User: How can a small helical binder suit a surface that mixes oily side chains, which favor burial, with charged groups, which need water or a partner? The target is a nucleotidyl transferase of the AbiEii/AbiGii toxin family, from Coriobacteriia.

Target sequence: MSKVRGIERFADAMSGCKGGYVLIGGGACSVLFDNEGDSFRATEDLDVVVIVDGKGVEFATALWAFIKAAGYETGKVGDGRCTYYRFCLPEGSRQVLDYPGQIELFARHPDFVLEDETSEVAPLSFDGAVSSLSAIILDDGYYEFIRDNATNVEGITLLDALHIIPLKMRAHIDINRSYEEGRHCNDKDRRKHRSDIVRLAGLLPPSARLELIEQMRADAGDFFADFSSYVNRQTDRKERARLQDTLSFLEKVYL

Starting 64-residue minibinder: MTEEEKKEIDKALNAFAFLMLIARLALYRFSKENGLSQEEYQRRLAELNRIHDDVTEALKEMKQ

The two are predicted to dock like this:
């Protein structure tokens, strides 16, 4: 019972546009754990990457019909401003309708340079909500990784555990980097990403191996250094041993 | 303004946001398929952004 409410309805609605989106984040994890007969943490949210150079238009069109049918409203940022890429069910509907409570879209902005070797310029219009996922898809390597490694589980286009873990490693490290630069950081999100990585590692077969591109490999290396420090700070011997085994395994998978 | 009228404006804001999302995605596809220069693509994108901002502001002012 840890599935996102309404995920099957979403899968049905998007069945014709699988090349237009990729589900990531907690919603994707919930689907993956349910597929293994296990549970993840409760979540009402879908985090969706729009695939601009695929069926993105078709997906957006189908999503509009989905949004209209359930009566979603545009989500708001902390100062009350609306954003057009976060859609929330009204409070009265969340406990009644079989629809996801929130859908957040992440897209490489349309100012993605058509012929440039560098694609660092990103429109902030999709970054209205402070989210590490927005920053991640601005990196060409990460966007292409998401686009190129999507799979289908229970009618949902998503990243599997092997491919979600690198995104969460980067998200964790981005929070560390923001903190070191004196920026606002969310320590709860940092701890959540680390906890999710440990859980996702349990879904991988012992023989799992994935060669990461250079930037992603460097990000993973930074995460492993941080995780090693975290393991060494654990006072409980059983927990420290468990986390050390996880660290060693993940290093074999991605390094 | 009545709560019903405010709700209709919110529906219009949502519909327009989706239209602008689709327009941006379609502009990108059109630009790639027709070999538009980076400069021309950016010019058209800036126009879409301007329209999005102007219409959104006008609709929000109607709610007040």
């Amino acid at each position: 019972m840890s599935k996102v409410r309404g995920i099957e309805r979403f899968a049905d609605a998007m069945s014709g546009c699988k090349g237009g989106y990729v589900l990531i984040g907690g919603g994707a994890c919930s689907v993956l754990f349910d597929n293994e007969g296990d549970s993840f943490r409760a979540t009402e949210d879908l985090d969706v990457v729009v695939i601009v150079d695929g069926k993105g238009v078709e997906f957006a069109t189908a999503l509009w019909a989905f949004i209209k049918a359930a009566g979603y409203e545009t989500g708001k940022v902390g100062d009350g401003r609306c954003t057009y890429y976060r859609f929330c069910l009204p409070e009265g509907s969340r406990q009644v309708l079989d629809y996801p409570g929130q859908i957040e879209l992440f897209a490489r902005h349309p100012d993605f340079v058509l012929e440039d070797e560098t694609s660092e310029v990103a429109p902030l219009s999709f970054d209205g909500a402070v989210s590490s996922l927005s920053a991640i898809i601005l990196d060409d390597g990460y966007y292409e990784f998401i686009r190129d490694n999507a799979t289908n589980v229970e009618g949902i286009t998503l990243l599997d555990a092997l491919h979600i873990i690198p995104l969460k490693m980067r998200a964790h490290i981005d929070i560390n980097r923001s903190y070191e630069e004196g920026r606002h950081c969310n320590d709860k999100d940092r701890r959540k990403h680390r906890s999710d990585i440990v859980r996702l590692a349990g879904l991988l077969p012992p023989s799992a191996r994935l060669e990461l591109i250079e930037q992603m490999r460097a990000d993973a290396g930074d995460f492993f250094a941080d995780f090693s420090s975290y393991v060494n700070r654990q006072t409980d011997r059983k927990e420290r041993a468990r986390l050390q085994d996880t660290l060693s395994f993940l290093e074999k998978v991605y390094l | 303004m009545t709560e019903e009228e405010k709700k209709e404006i919110d529906k219009a804001l949502n519909a327009f946001a989706f239209l602008m999302l689709i327009a941006r995605l379609a502009l990108y596809r059109f630009s790639k398929e027709n070999g538009l220069s980076q400069e021309e693509y950016q010019r058209r994108l800036a126009e879409l952004n301007r329209i999005h901002d102007d219409v959104t502001e006008a609709l929000k002012e109607m709610k007040q």

Model: It has to match both shape and charge, and each trial tests that match by altering the best design so far. All structures and outcomes here are computed predictions of the interface, not measurements.

User: What is the expected affinity change for Q42->N in the binder?

Model: None to speak of is predicted. In the second helix, glutamine only grazes target D111, and the shorter asparagine grazes D111 and L114. Neither seems to contribute much, and Q42 stays.

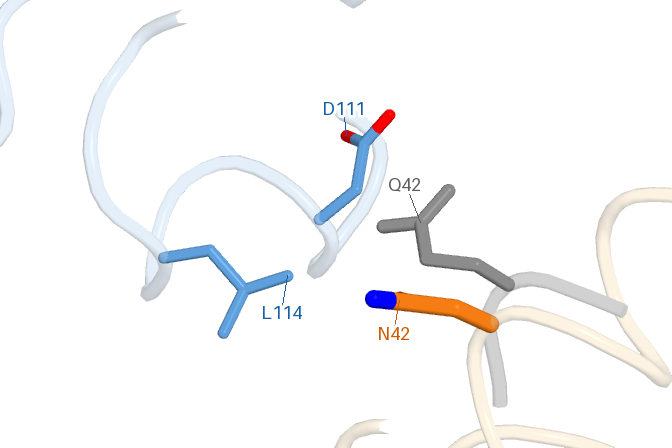
Q42->N near target D111 and L114, with the old side chain gray, the new one orange and target residues blue. The close-ups each come from a single predicted structure, whose polar contacts are dashed; a bond that most other predictions lack is treated as absent in the text.

User: Is predicted binding increased, decreased or unchanged by Y28->K?

Model: Essentially unchanged. This first-helix tyrosine rests against target V52, D53 and F112. In a shifted pose, lysine meets V52 and P110 and forms a salt bridge with D111, perhaps offsetting the lost ring. Y28 stays.

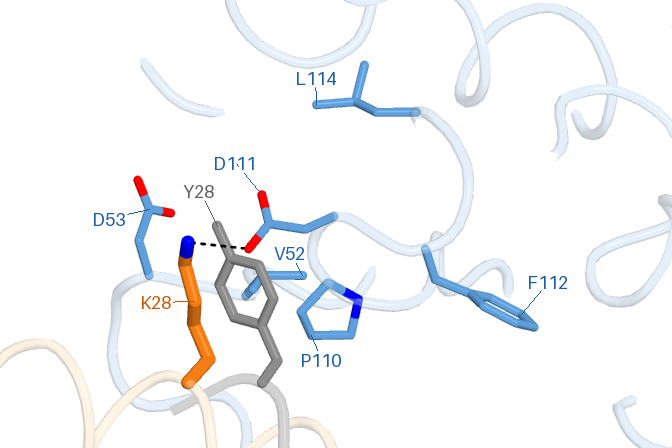
Y28->K among target V52, D53, P110, D111 and F112.

User: Is R29->Q together with Q38->E bad news for modelled binding?

Model: Yes, very bad news in the prediction. Binder R29, in the first helix, hydrogen-bonds to the target's G54 backbone, lies against V57 and pairs with E58. Binder Q38, in the second, only brushes target V113. Losing arginine is the likelier cause, but the replacements come together and the variant cannot be placed reliably.

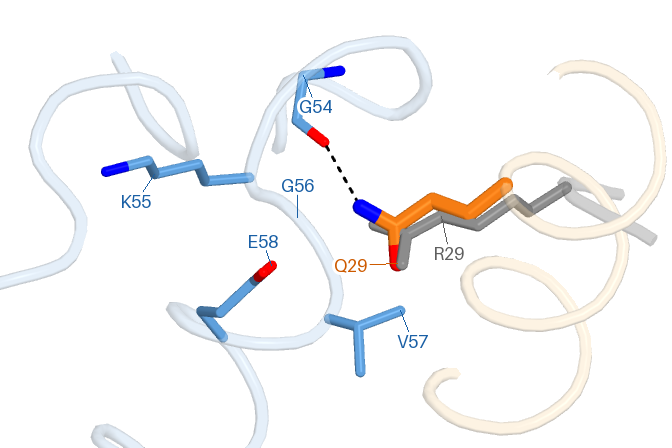
R29->Q beside target G54, V57 and E58.

User: Quick question: does L21->V improve predicted binding?

Model: No, predicted binding is worse. Leucine in the first helix touches target A60. Valine is shorter and less suited to helices, either of which might matter, though its position is too uncertain to tell.

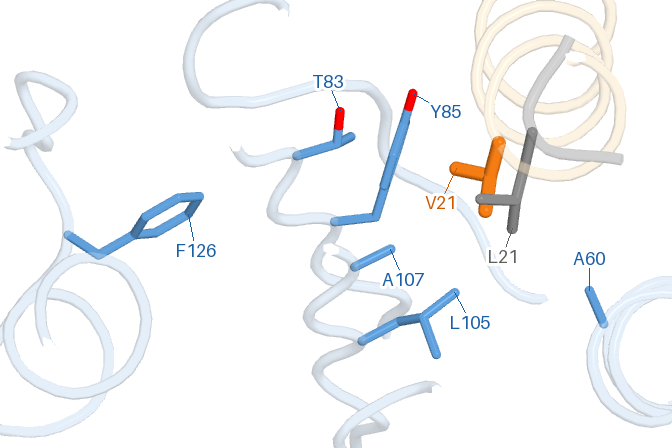
L21->V near target A60, Y85, L105 and A107.

User: Does R24->P reduce computed binding?

Model: Yes, computed binding falls sharply. The arginine leans on target P110, and no dependable pose emerges with proline. Lacking a backbone amide hydrogen, proline probably disrupts the first helix.

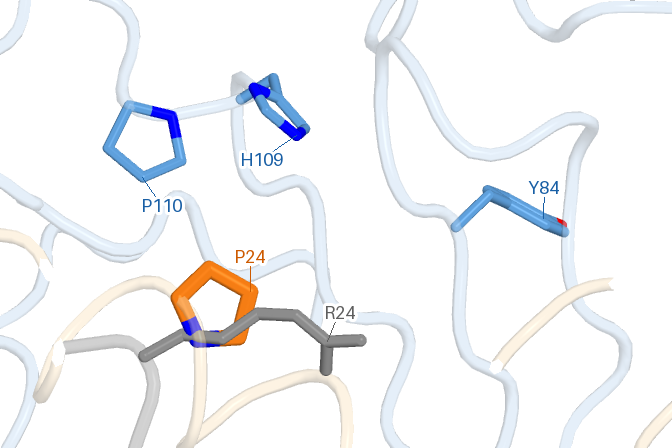
R24->P beside target Y84, H109 and P110.

User: Would I22->L with R24->I make a stronger or weaker candidate?

Model: Weaker, the prediction suggests. These first-helix residues originally touch target A60 and P110, respectively. The variant's contacts are uncertain and neither replacement is tested alone, so the blame cannot be divided. The start remains the best design so far.

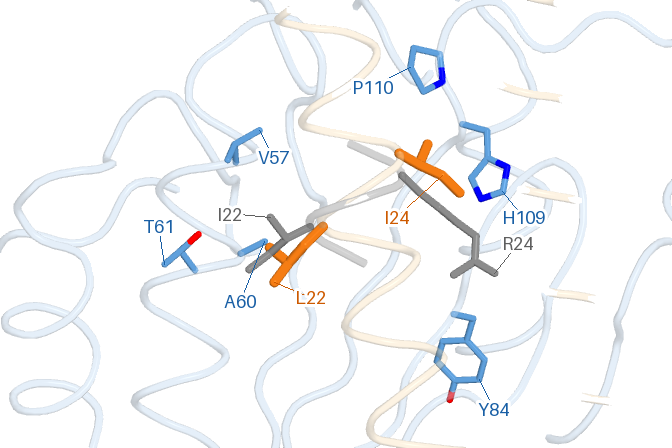
I22->L and R24->I near target V57, A60, H109 and P110.

User: What affinity change is expected from L21->F?

Model: A predicted increase. Where leucine touches target A60, phenylalanine reaches V50, Y85 and A107 on the target's strands, suggesting that the ring fills this hydrophobic space better. The pose shifts too: among other changes, binder F18 trades target L63 for Y85, and the backbone of binder A17 hydrogen-bonds to Y85. F21 is carried forward.

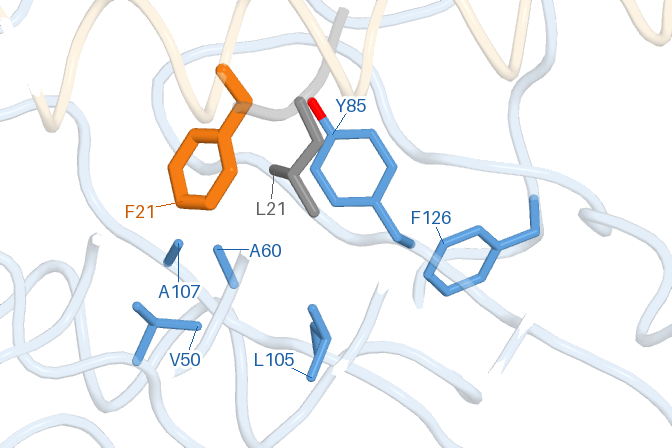
L21->F among target V50, A60, Y85 and A107.

User: Classify the modelled effect of R29->I on binding: increased, decreased or unchanged?

Model: Greatly decreased, as modelled. Arginine's salt bridge with target E58 gives way to a nonpolar contact with V57, and the pose shifts. That packing appears a poor substitute for the charge pair, so R29 stays.

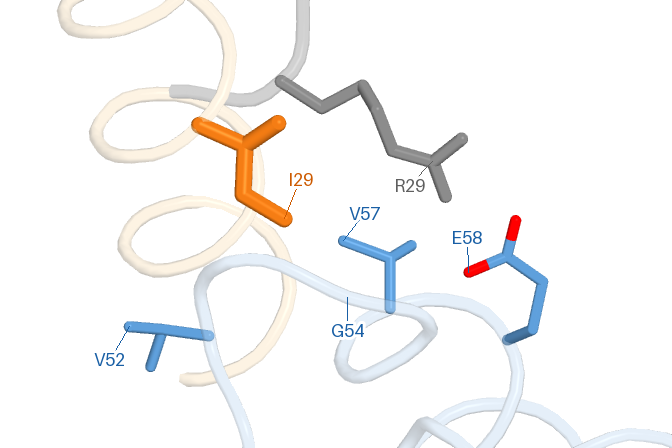
R29->I near target V52, G54, V57 and E58.

User: Are binder replacements L13->I and D53->R, taken together, bad news for predicted binding?

Model: No, the prediction is good news. Neither position 13 in the first helix nor 53 in the second holds a steady target contact, before or after. The pose shifts, but the contacts don't explain the gain, and neither replacement can be credited alone. Both are kept.

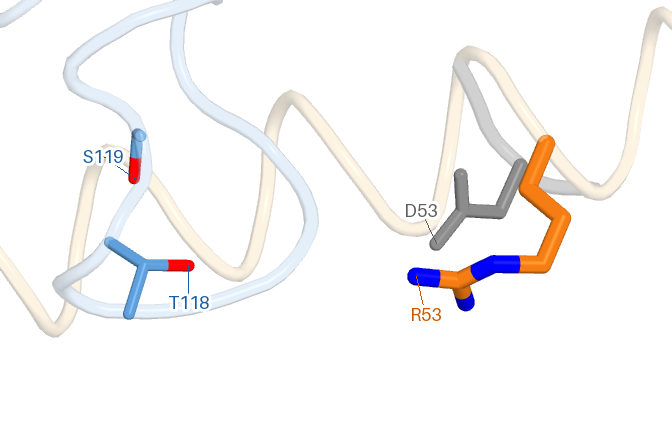
Binder D53->R with target T118 and S119.

User: Does R29->E make the modelled binding any better?

Model: No, modelled binding worsens. Arginine's contacts with target G54, V57 and E58 are lost, and glutamate puts a negative charge near E58, where repulsion is likely. R29 stays.

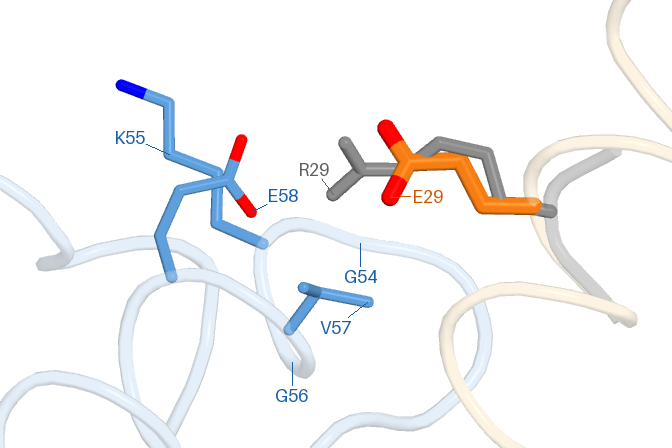
R29->E beside target G54, V57 and E58.

User: Does A15->D reduce predicted binding?

Model: No, predicted binding increases. Like alanine, aspartate sits against target W64 from the first helix, but it adds a salt bridge with K68, which probably explains the gain. D15 joins the best design so far.

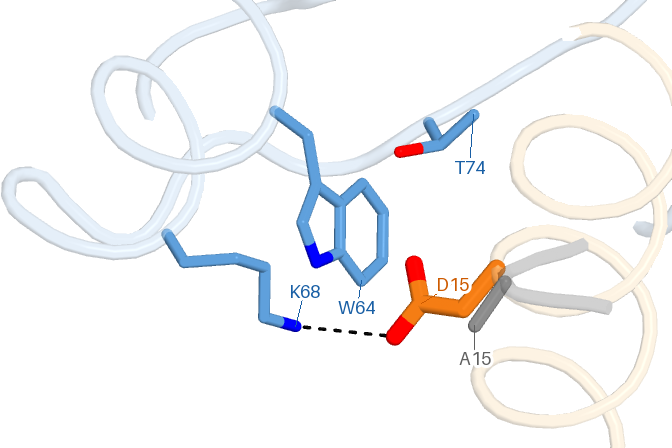
A15->D near target W64, K68 and T74.

User: Would L19->F plus R29->K be a stronger or weaker candidate?

Model: Weaker, by the prediction. In the first helix, L19 touches target W64, whereas phenylalanine finds no steady partner. Lysine preserves arginine's contact with target V57 and its bridge to E58, but loses the hydrogen bond to the G54 backbone. Either loss could matter, and neither replacement is kept.

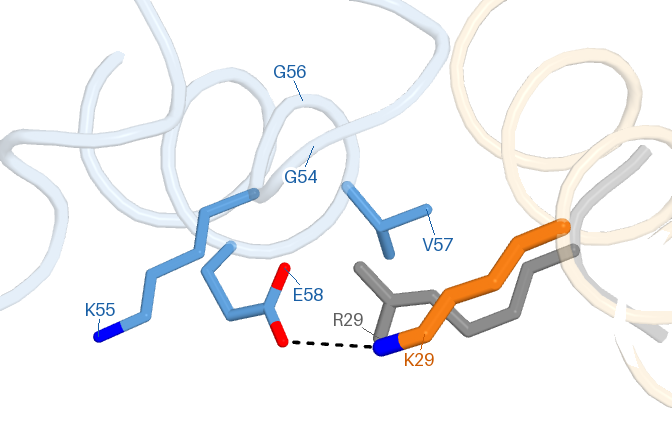
R29->K alongside target G54, V57 and E58.

User: What is the expected affinity change for N14->L with R29->S?

Model: A decrease is expected. First-helix N14 touches target T74 and hydrogen-bonds to its backbone; leucine touches T74 and V121 but cannot make that bond. Serine only skims target V57, giving up arginine's links to G54 and E58. Both polar losses may contribute, and the pair is dropped.

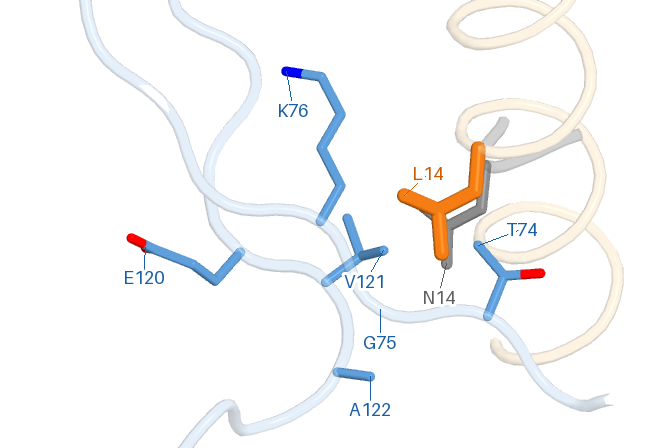
N14->L near target T74, G75 and V121.

User: How would you classify D10->N: predicted binding increased, decreased or unchanged?

Model: About unchanged. Neither side chain makes lasting contact with the target from this first-helix position, so the charge seems to matter little. D10 stays.

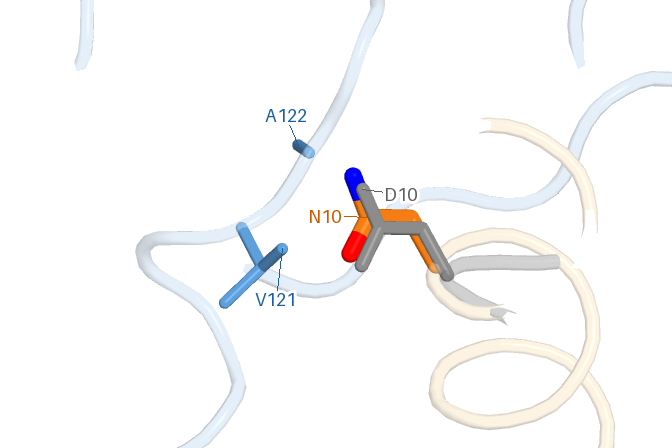
D10->N with target V121 and A122.

User: Is D15->E bad news for computed binding?

Model: No, it is predicted to be neither good nor bad. Glutamate keeps the contact with target W64 and the bridge to K68, so either acid seems to serve, although binder Y28 loses touch with target V52. D15 stays.

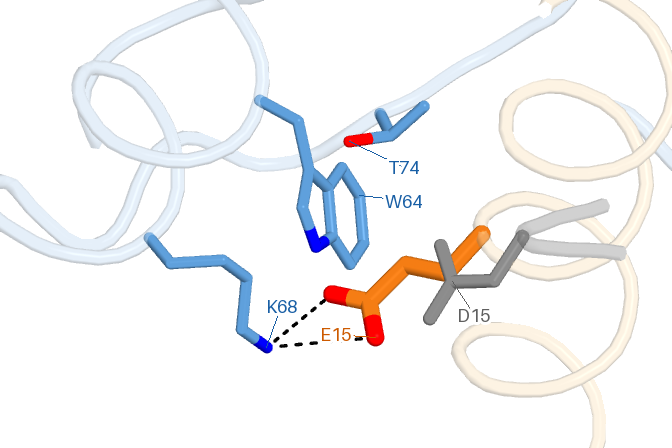
D15->E beside target W64, K68 and T74.

User: Quick question: does Q38->K improve predicted binding?

Model: No, predicted binding stays about the same. Neither glutamine nor lysine steadily engages the target from this second-helix position, so the added charge apparently finds no partner. Q38 stays.

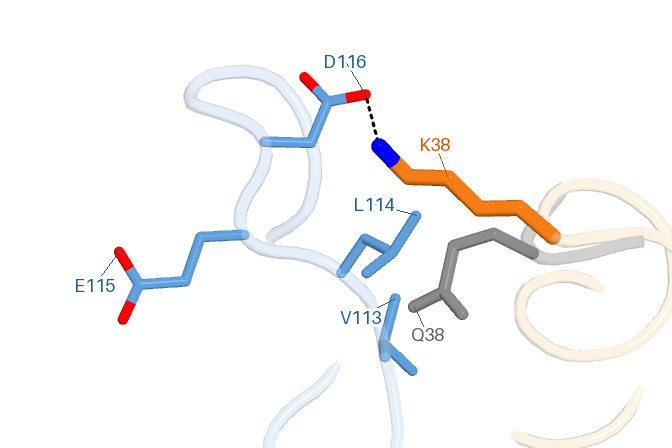
Q38->K near target V113, L114, E115 and D116, with the old binder overlaid on the new pose.

User: Does D15->R with F21->L reduce modelled binding?

Model: Yes, modelled binding drops greatly. Arginine still touches target W64 but cannot pair with the positive K68, while leucine retains target Y85 and A107 but loses V50. The pose shifts, and binder R24 leaves target F112. Earlier single replacements suggest that both changes hurt, in unknown proportions, and neither is kept.

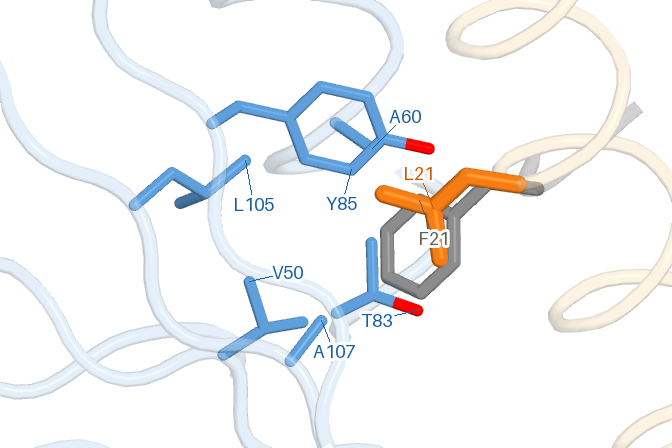
F21->L among target V50, A60, Y85 and A107.

User: Which design is best overall, and what does this target want from a binder?

Model: The best combines L13->I, A15->D, L21->F and D53->R. It is predicted to bind far better than the start, with a confidently modelled interface.

Its sequence: MTEEEKKEIDKAINDFAFLMFIARLALYRFSKENGLSQEEYQRRLAELNRIHRDVTEALKEMKQ

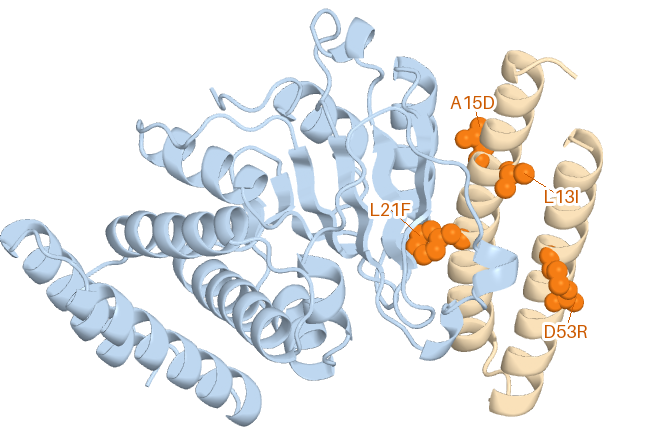
The whole final complex, with the target pale blue, the binder pale orange and side chains that differ from the start as orange spheres.

The predictions favor a first helix with a hydrophobic center. Binder F18 lies against target A60, W64, Y85, F87 and L105, and binder F21 against target V50, Y85 and A107, where the ring outperforms leucine. Binder L19, I22, R24, L25 and Y28 extend the packing, though lysine is tolerated at 28. From the second helix, Y41 and L45 meet target D111, and H52 meets target T118.

Around that center, they favor matched polar groups: either acid at binder position 15 for target K68, and arginine at 29 for target E58 and the G54 backbone. Binder N14 bonds to the target's T74 backbone, though its separate value is untested. Binder I13 and R53 help as a pair for unclear reasons, while the single replacements at 10, 38 and 42 make little difference.

The predictions argue against proline at 24, smaller aliphatic residues at 21 and giving up the acid at 15. They also disfavor replacing R29, since every variant lacking it fares worse, whether the change comes alone or with another.